A binder for this site on the translesion error-prone DNA polymerase V autoproteolytic subunit faced a mixed chemical problem. The target's strands exposed backbone groups in need of hydrogen-bond partners, right beside aromatic and aliphatic side chains, with charged residues around them. All structures and outcomes here were computed rather than measured, and changes in binding reflect how each variant's predicted interface was rated.

The target sequence was: MDIPFFPDGVSAGFPSPADDYCEQTISLDTEVFGNAPFTKFCVRVTGTSMKDAGIDHGDIVVVDKGIEPADHDIAVCVLNGEFTLKRLKVEKDSLWLLPENNQFKPIPIPKDADFEVWGIVTHTLKYHRKRK

The starting design, a 76-residue minibinder, was: MSLRELVEEARRLLPELPREPPPGRDRLEIYFYDPERSARRGGRLVFLPLAPNYYPLSREAFDVFRRILEAMVRAR

In the starting model, the binder's first strand paired with the target strand running from Cys42 to Thr46, while its third helix lay against the target's Phe41, Phe83 and Trp118. Each variant was made from, and compared with, the best sequence up to that point, called the working design.

In the G24I variant, predicted recognition of the target was much poorer. The binder's Gly24 had sat in a loop, just grazing target Phe104, and with isoleucine there the binder could not be placed reliably. The loop may need a backbone shape, or a close approach, that a branched side chain forbids.

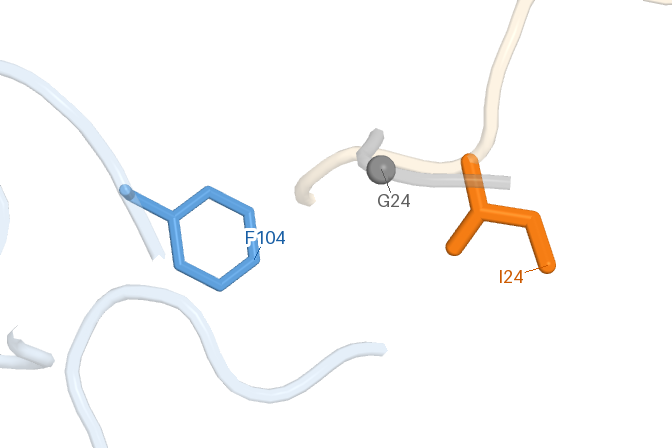
G24I is overlaid on the earlier pose near target Phe104, with the old residue in gray, the new in orange and the target's in blue. These views use one predicted model apiece and draw its polar contacts as dashes; some don't hold up in repeat predictions, and the text doesn't count them.

Relative to the working design, L28I weakened the predicted association with the target. From the binder's first strand, Leu28 had nestled among target Val43, Val45, Phe83, Thr84 and Leu85, whereas isoleucine reached only Val43 and Phe83. The two side chains are similarly hydrophobic, but isoleucine branches nearer the backbone, so shape probably made the difference.

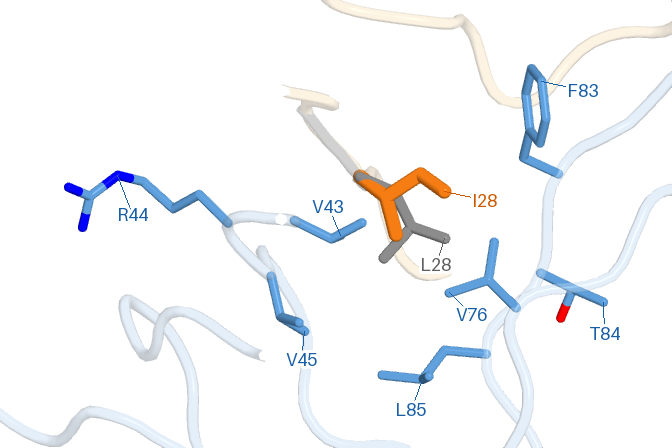
L28I is shown among target Val43, Val45, Phe83, Thr84 and Leu85.

The predicted outcome of F32Y+R59L+R66Y for engagement of the target was a loss. On the binder's first strand, Phe32 had rested against target Trp118, while Tyr32 only brushed Phe41. In the third helix, Leu59 gave up a salt bridge to target Asp114, and Tyr66 exchanged one to Glu116 for a hydrogen bond to it and packing against Glu116 and Trp118. The new contacts apparently did not repay the old, though no single substitution could be blamed.

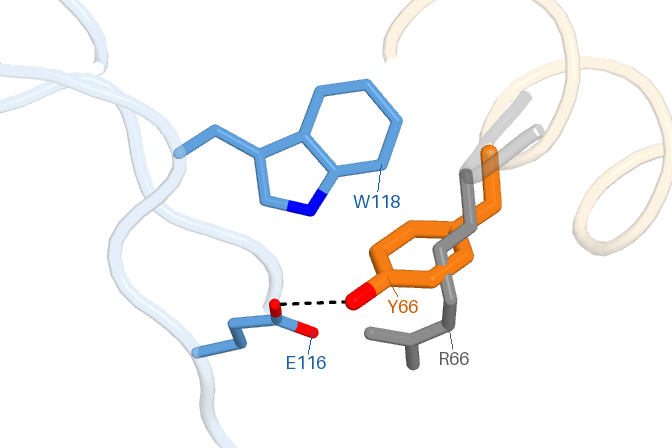
R66Y is shown beside target Glu116 and Trp118.

Against the working design, L45K+Y54W was predicted to give a far poorer binder. Of these loop residues, Leu45 had lain against target Asp29, Phe33 and Pro37, and Tyr54 had skimmed Glu82. The variant had no dependable binding geometry. A charge beside nonpolar residues or the bulk of tryptophan could each have been responsible.

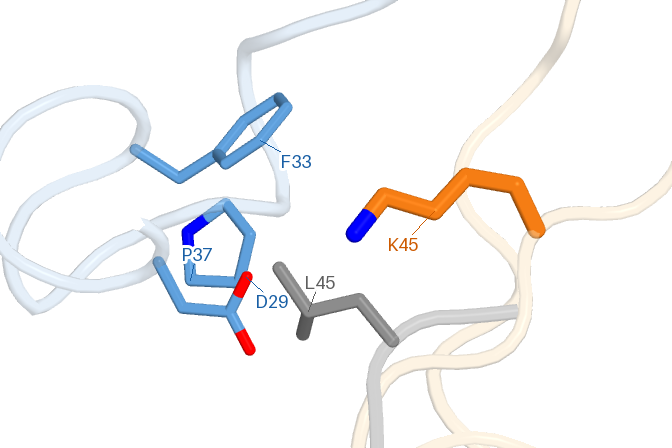
L45K is overlaid on the earlier pose beside target Asp29, Phe33 and Pro37.

In the L28I+F32I+Y55M variant, modelled recognition was much poorer, and the binder's placement became uncertain. L28I had already been unfavorable alone. Removing the binder's Phe32 ring from target Trp118 may have added to the cost, as may replacing loop residue Tyr55, which had only fringe contact with target Gly81 and Glu82.

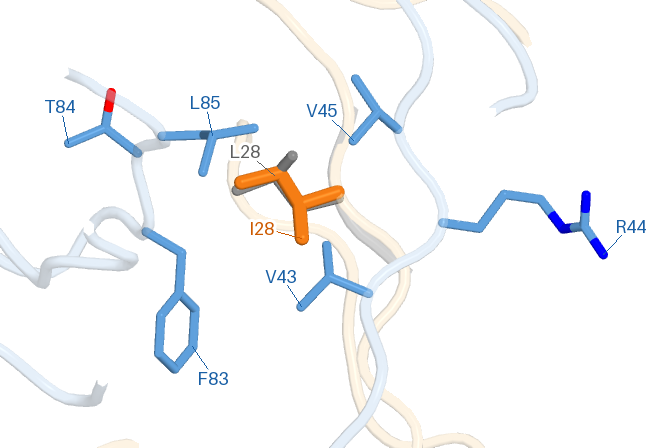
L28I is shown with target Val43, Arg44, Val45, Phe83, Thr84 and Leu85.

Y33F+F47N+N53Q greatly weakened the computed association, leaving no trustworthy arrangement of the complex. The binder's Tyr33 had met target Pro37 and Phe38, its second-strand Phe47 had covered Phe33 and Cys42, and its loop residue Asn53 had grazed Phe83. Putting a small polar amide on a nonpolar patch made F47N a plausible cause, but it was not tested alone.

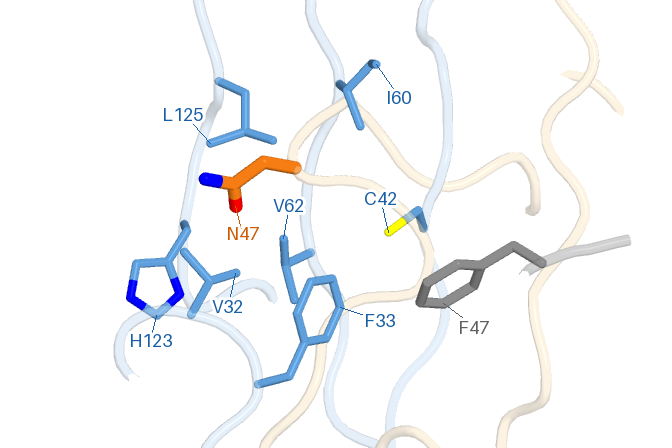
F47N is overlaid on the earlier pose among target residues including Phe33, Cys42, Ile60 and Val62.

For Y31D+F65M+L69W, the expected outcome was a loss of engagement. The binder's Tyr31 had joined target Cys42 through both backbone hydrogen bonding and packing. In its third helix, Phe65 had leaned on target Phe83 and Trp118, and Leu69 on Phe41, Lys65 and Trp118. The new contacts could not be established, but aspartate is a poor strand former, and the reshaped helix face may have fitted less well.

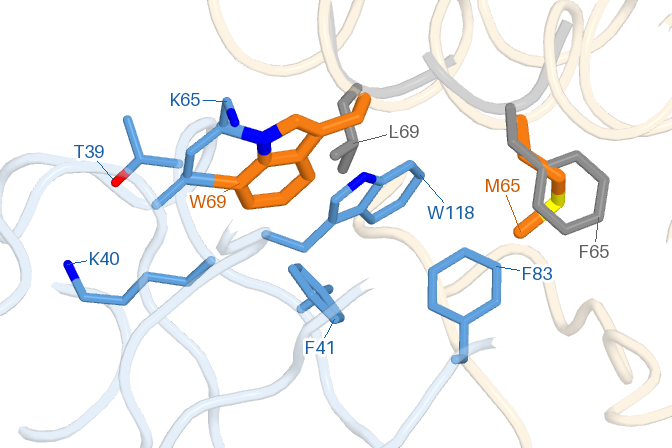
L69W and F65M are shown near target Phe41, Lys65, Phe83 and Trp118.

R27E was predicted to leave the design a far poorer binder. Arg27, on the binder's first strand, had paired with the backbone of target Thr46 and rested against that residue. Glutamate could in principle make the same backbone bond, yet no reliable complex emerged. The charge reversal may have mattered, although the contacts did not show how.

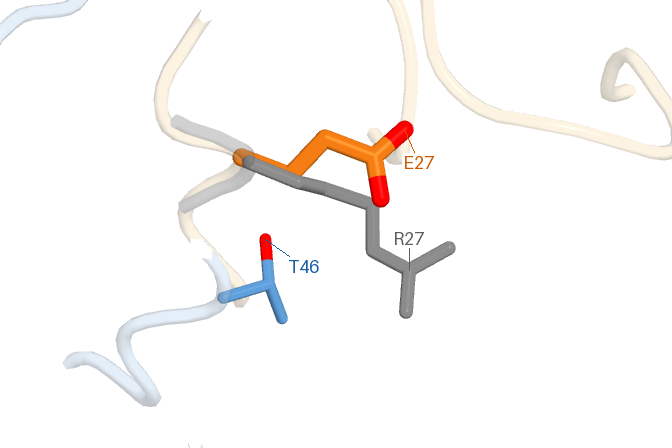
R27E is shown next to target Thr46.

In the Y31F+F62M variant, predicted recognition was better, and this became the working design. The binder's Phe31 kept the backbone bond and packing with target Cys42. In the third helix, Met62 retained target Val78 and Trp118 and added Phe83, which the binder's Pro52 and Leu57 now also met, while its Arg27 stopped packing against Thr46. Flexible methionine may have let the binder settle around Phe83, but the two substitutions were not separated.

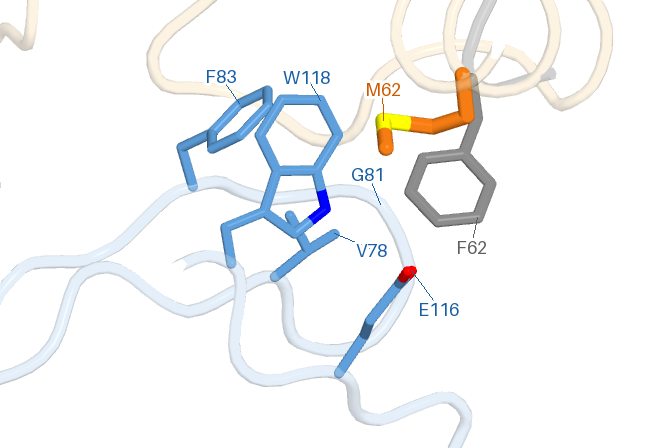
F62M is shown among target Val78, Gly81, Phe83, Glu116 and Trp118.

Relative to this new working design, P21T+R44F+P52E sharply weakened the modelled association, and the binder's position was unresolved. In its loops, Pro21 had touched target Thr46 and Pro52 target Phe83, while the binder's Arg44 had no lasting partner. Losing both prolines may have loosened the loops, and glutamate would be a poor match for an aromatic face.

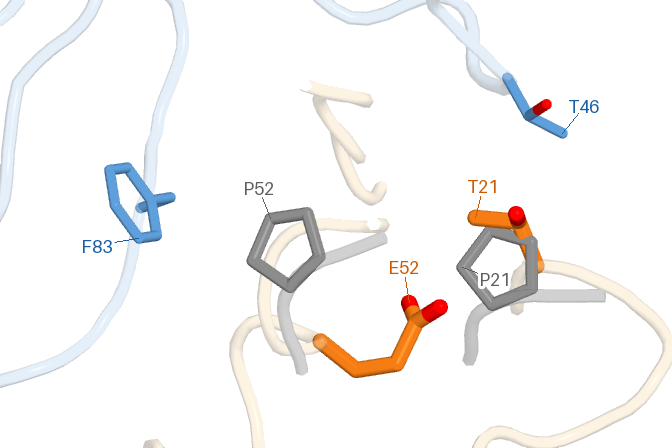
P52E and P21T are overlaid on the earlier pose near target Phe83 and Thr46.

The predicted outcome of D26S+L45Q was essentially no change, so the pair was not kept. In the binder's loops, Ser26 preserved the hydrogen bond to target Ser49 but lost aspartate's contacts with Gly47 and the Thr48 backbone. Gln45 stayed on target Phe33 while leaving Asp29 and Pro37. The lost contacts thus appeared dispensable, unless the substitutions offset each other.

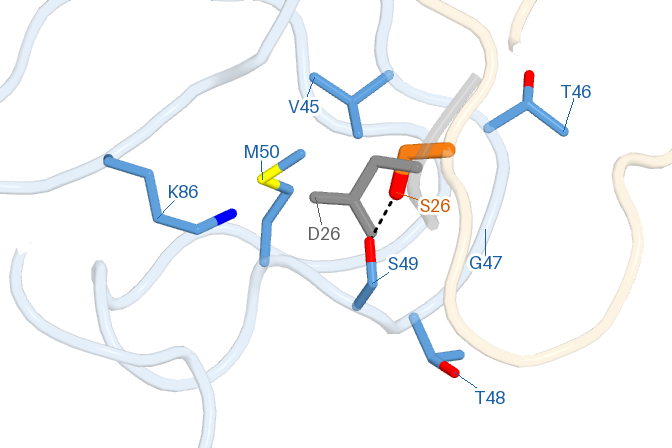
D26S is shown beside target residues including Gly47, Thr48 and Ser49.

Y54H was predicted to leave binding about the same, and was not carried forward. Both tyrosine and histidine merely skimmed target Glu82, which suggested that this binder loop side chain contributed little directly.

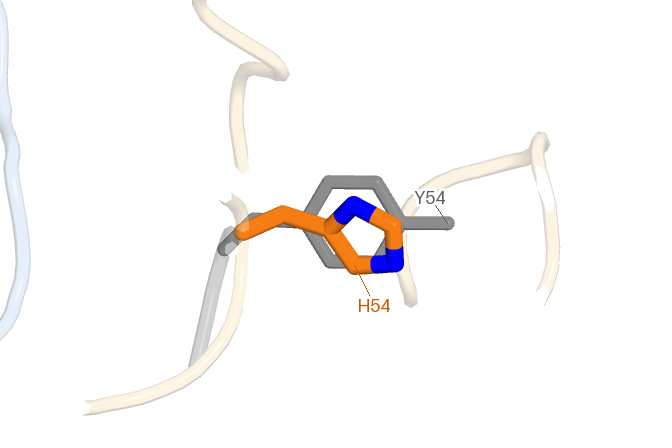
Y54H is shown with no target residue close enough to be drawn.

In the P52D variant, computed recognition was much poorer. Asp52 lost proline's contact with target Phe83, and the binder's Phe65 also left that ring, while its Pro21 left Thr46. New contacts elsewhere, such as binder Ile30 with target Val43, did not compensate. Proline probably supplied both a nonpolar surface and a loop shape that supported other contacts.

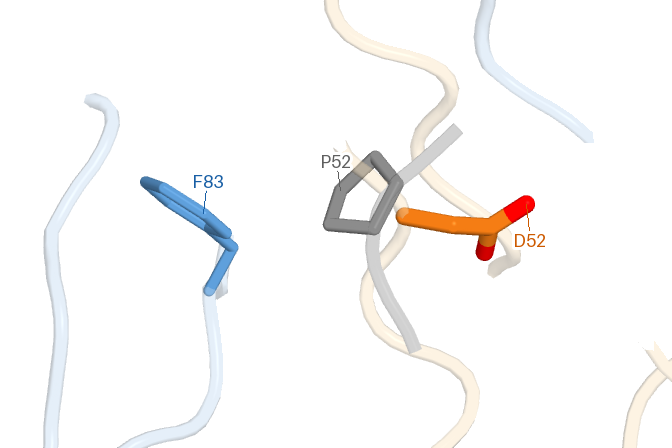
P52D is shown near target Phe83.

F31V greatly weakened the predicted association. Val31 kept the backbone bond and packing with target Cys42 and even added Val43 and Arg44. Further along the binder's strand, however, Phe32 lost target Trp118, and Tyr33 lost Pro37 and Phe38. An aromatic ring at position 31 may hold these neighbors in place, so more contacts at the substituted residue need not mean a better interface.

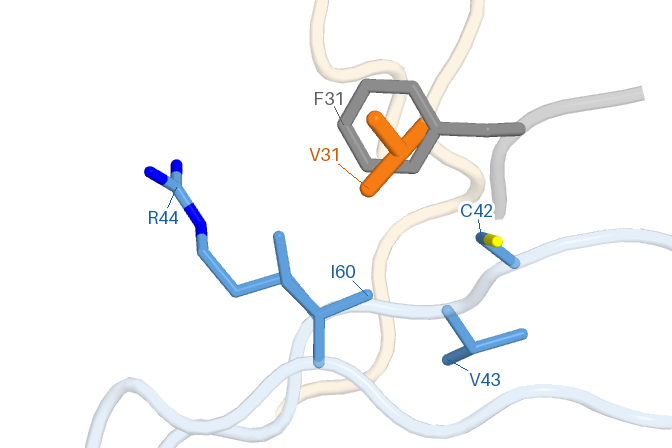
F31V is shown with target Cys42, Val43, Arg44 and Ile60.

The modelled outcome of L28D+F47W was a large loss of engagement, with no credible placement of the binder. Its Leu28 had filled the pocket around target Val43, Val45 and Leu85, and its Phe47 had lain on Phe33. Burying a carboxylate in that pocket was probably costly, although the larger ring at position 47 may have contributed.

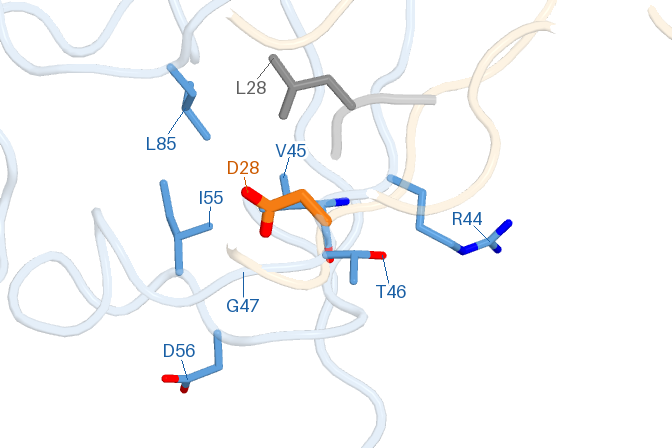
L28D is overlaid on the earlier pose near target residues including Val45, Ile55 and Leu85.

Against the working design, E29D+I30W+P52W was predicted to yield a much poorer binder, whose contacts could not be assigned. The binder's Glu29 had paired with the backbone of target Arg44, Ile30 had sat against Phe41 and Phe83, and Pro52 against Phe83. Aspartate may have destabilized the strand, and two tryptophans may have crowded the space around Phe83.

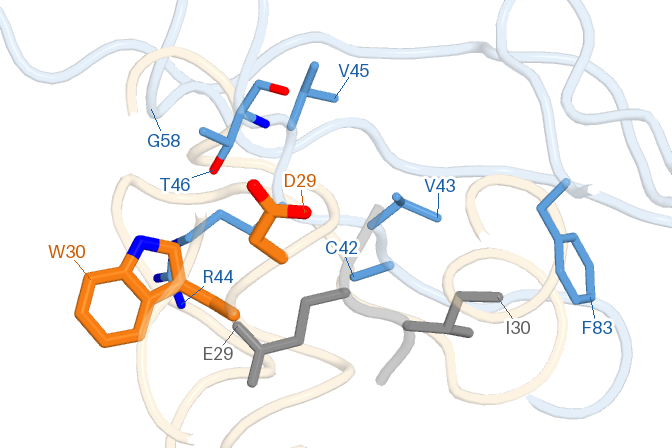
I30W and E29D are overlaid on the earlier pose beside target Cys42 through Thr46 and Phe83.

In the Y55G variant, predicted recognition was much better, and it became the working design. Like the tyrosine before it, the binder's Gly55 made only glancing contact with target Gly81 and Glu82, so the contacts did not explain the gain. Glycine may have relieved strain in the loop.

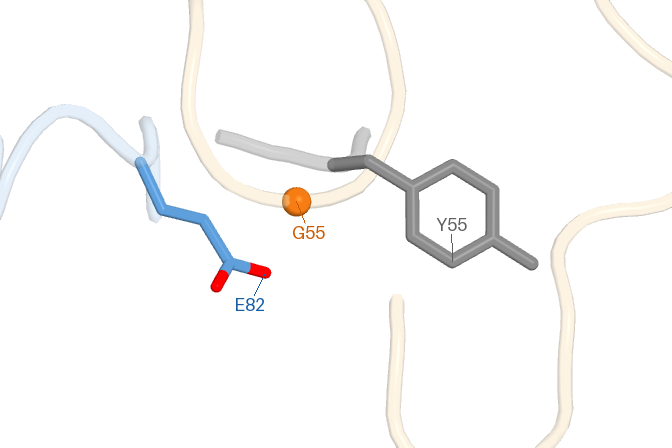
Y55G is shown near target Glu82.

Relative to that working design, M72S+V73S+A75P strengthened the predicted association and was kept. In the binder's third helix, Met72 had touched target Thr39, whereas Ser72 only brushed Phe38 and Lys65. Ser73 traded valine's packing against target Phe38 and Lys65 for a hydrogen bond to Lys65. In the loop beyond, Pro75 settled on target Phe38, where alanine had lacked a steady contact. A hydroxyl for the lysine and a nonpolar ring for the phenylalanine plausibly suited this patch, though the credit belonged to the set.

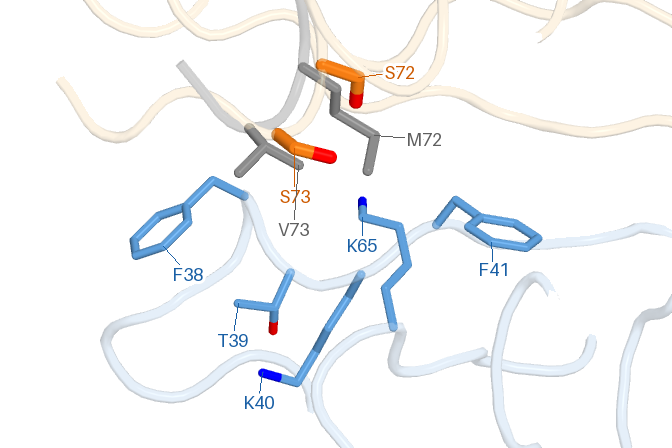
M72S and V73S are shown near target Phe38, Thr39, Lys40, Phe41 and Lys65.

The best design overall carried Y31F+Y55G+F62M+M72S+V73S+A75P. Its interface was modelled with confidence, and its predicted binding was far better than that of the start.

Its sequence was: MSLRELVEEARRLLPELPREPPPGRDRLEIFFYDPERSARRGGRLVFLPLAPNYGPLSREAMDVFRRILEASSRPR

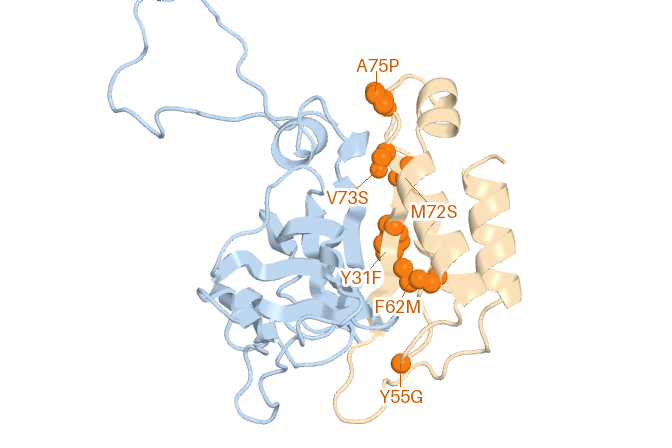
The whole final complex is shown with the target in pale blue, the binder in pale orange and the side chains that differ from the start as orange spheres.

Taken together, the predictions favored a binder whose strand pairs, through residues 27, 29 and 31, with the backbone of target Thr46, Arg44 and Cys42. Along that strand they preferred arginine to glutamate at 27, leucine in the pocket at 28 and an aromatic ring at 31. They also favored nonpolar cover for target Phe41, Phe83 and Trp118, supplied by the binder's Ile30, Phe32, Pro52, Leu57, Met62, Phe65 and Leu69, with its Phe47 on target Phe33, although most of these were varied only in combination and Leu57 not at all. At the rim, the best design kept salt bridges from its Arg25 and Arg66 to target Glu82 and Glu116, and offered Ser73 to Lys65 and Pro75 to Phe38.

In the binder's loops, the predictions favored glycine at 24 and 55, and tolerated histidine at 54 and the pairing of serine at 26 with glutamine at 45. They argued against acidic residues facing the hydrophobic surface at 28 or 52, against side chains branched next to the backbone at 24, 28 or 31, and, less certainly, against adding tryptophan where a smaller residue already fitted.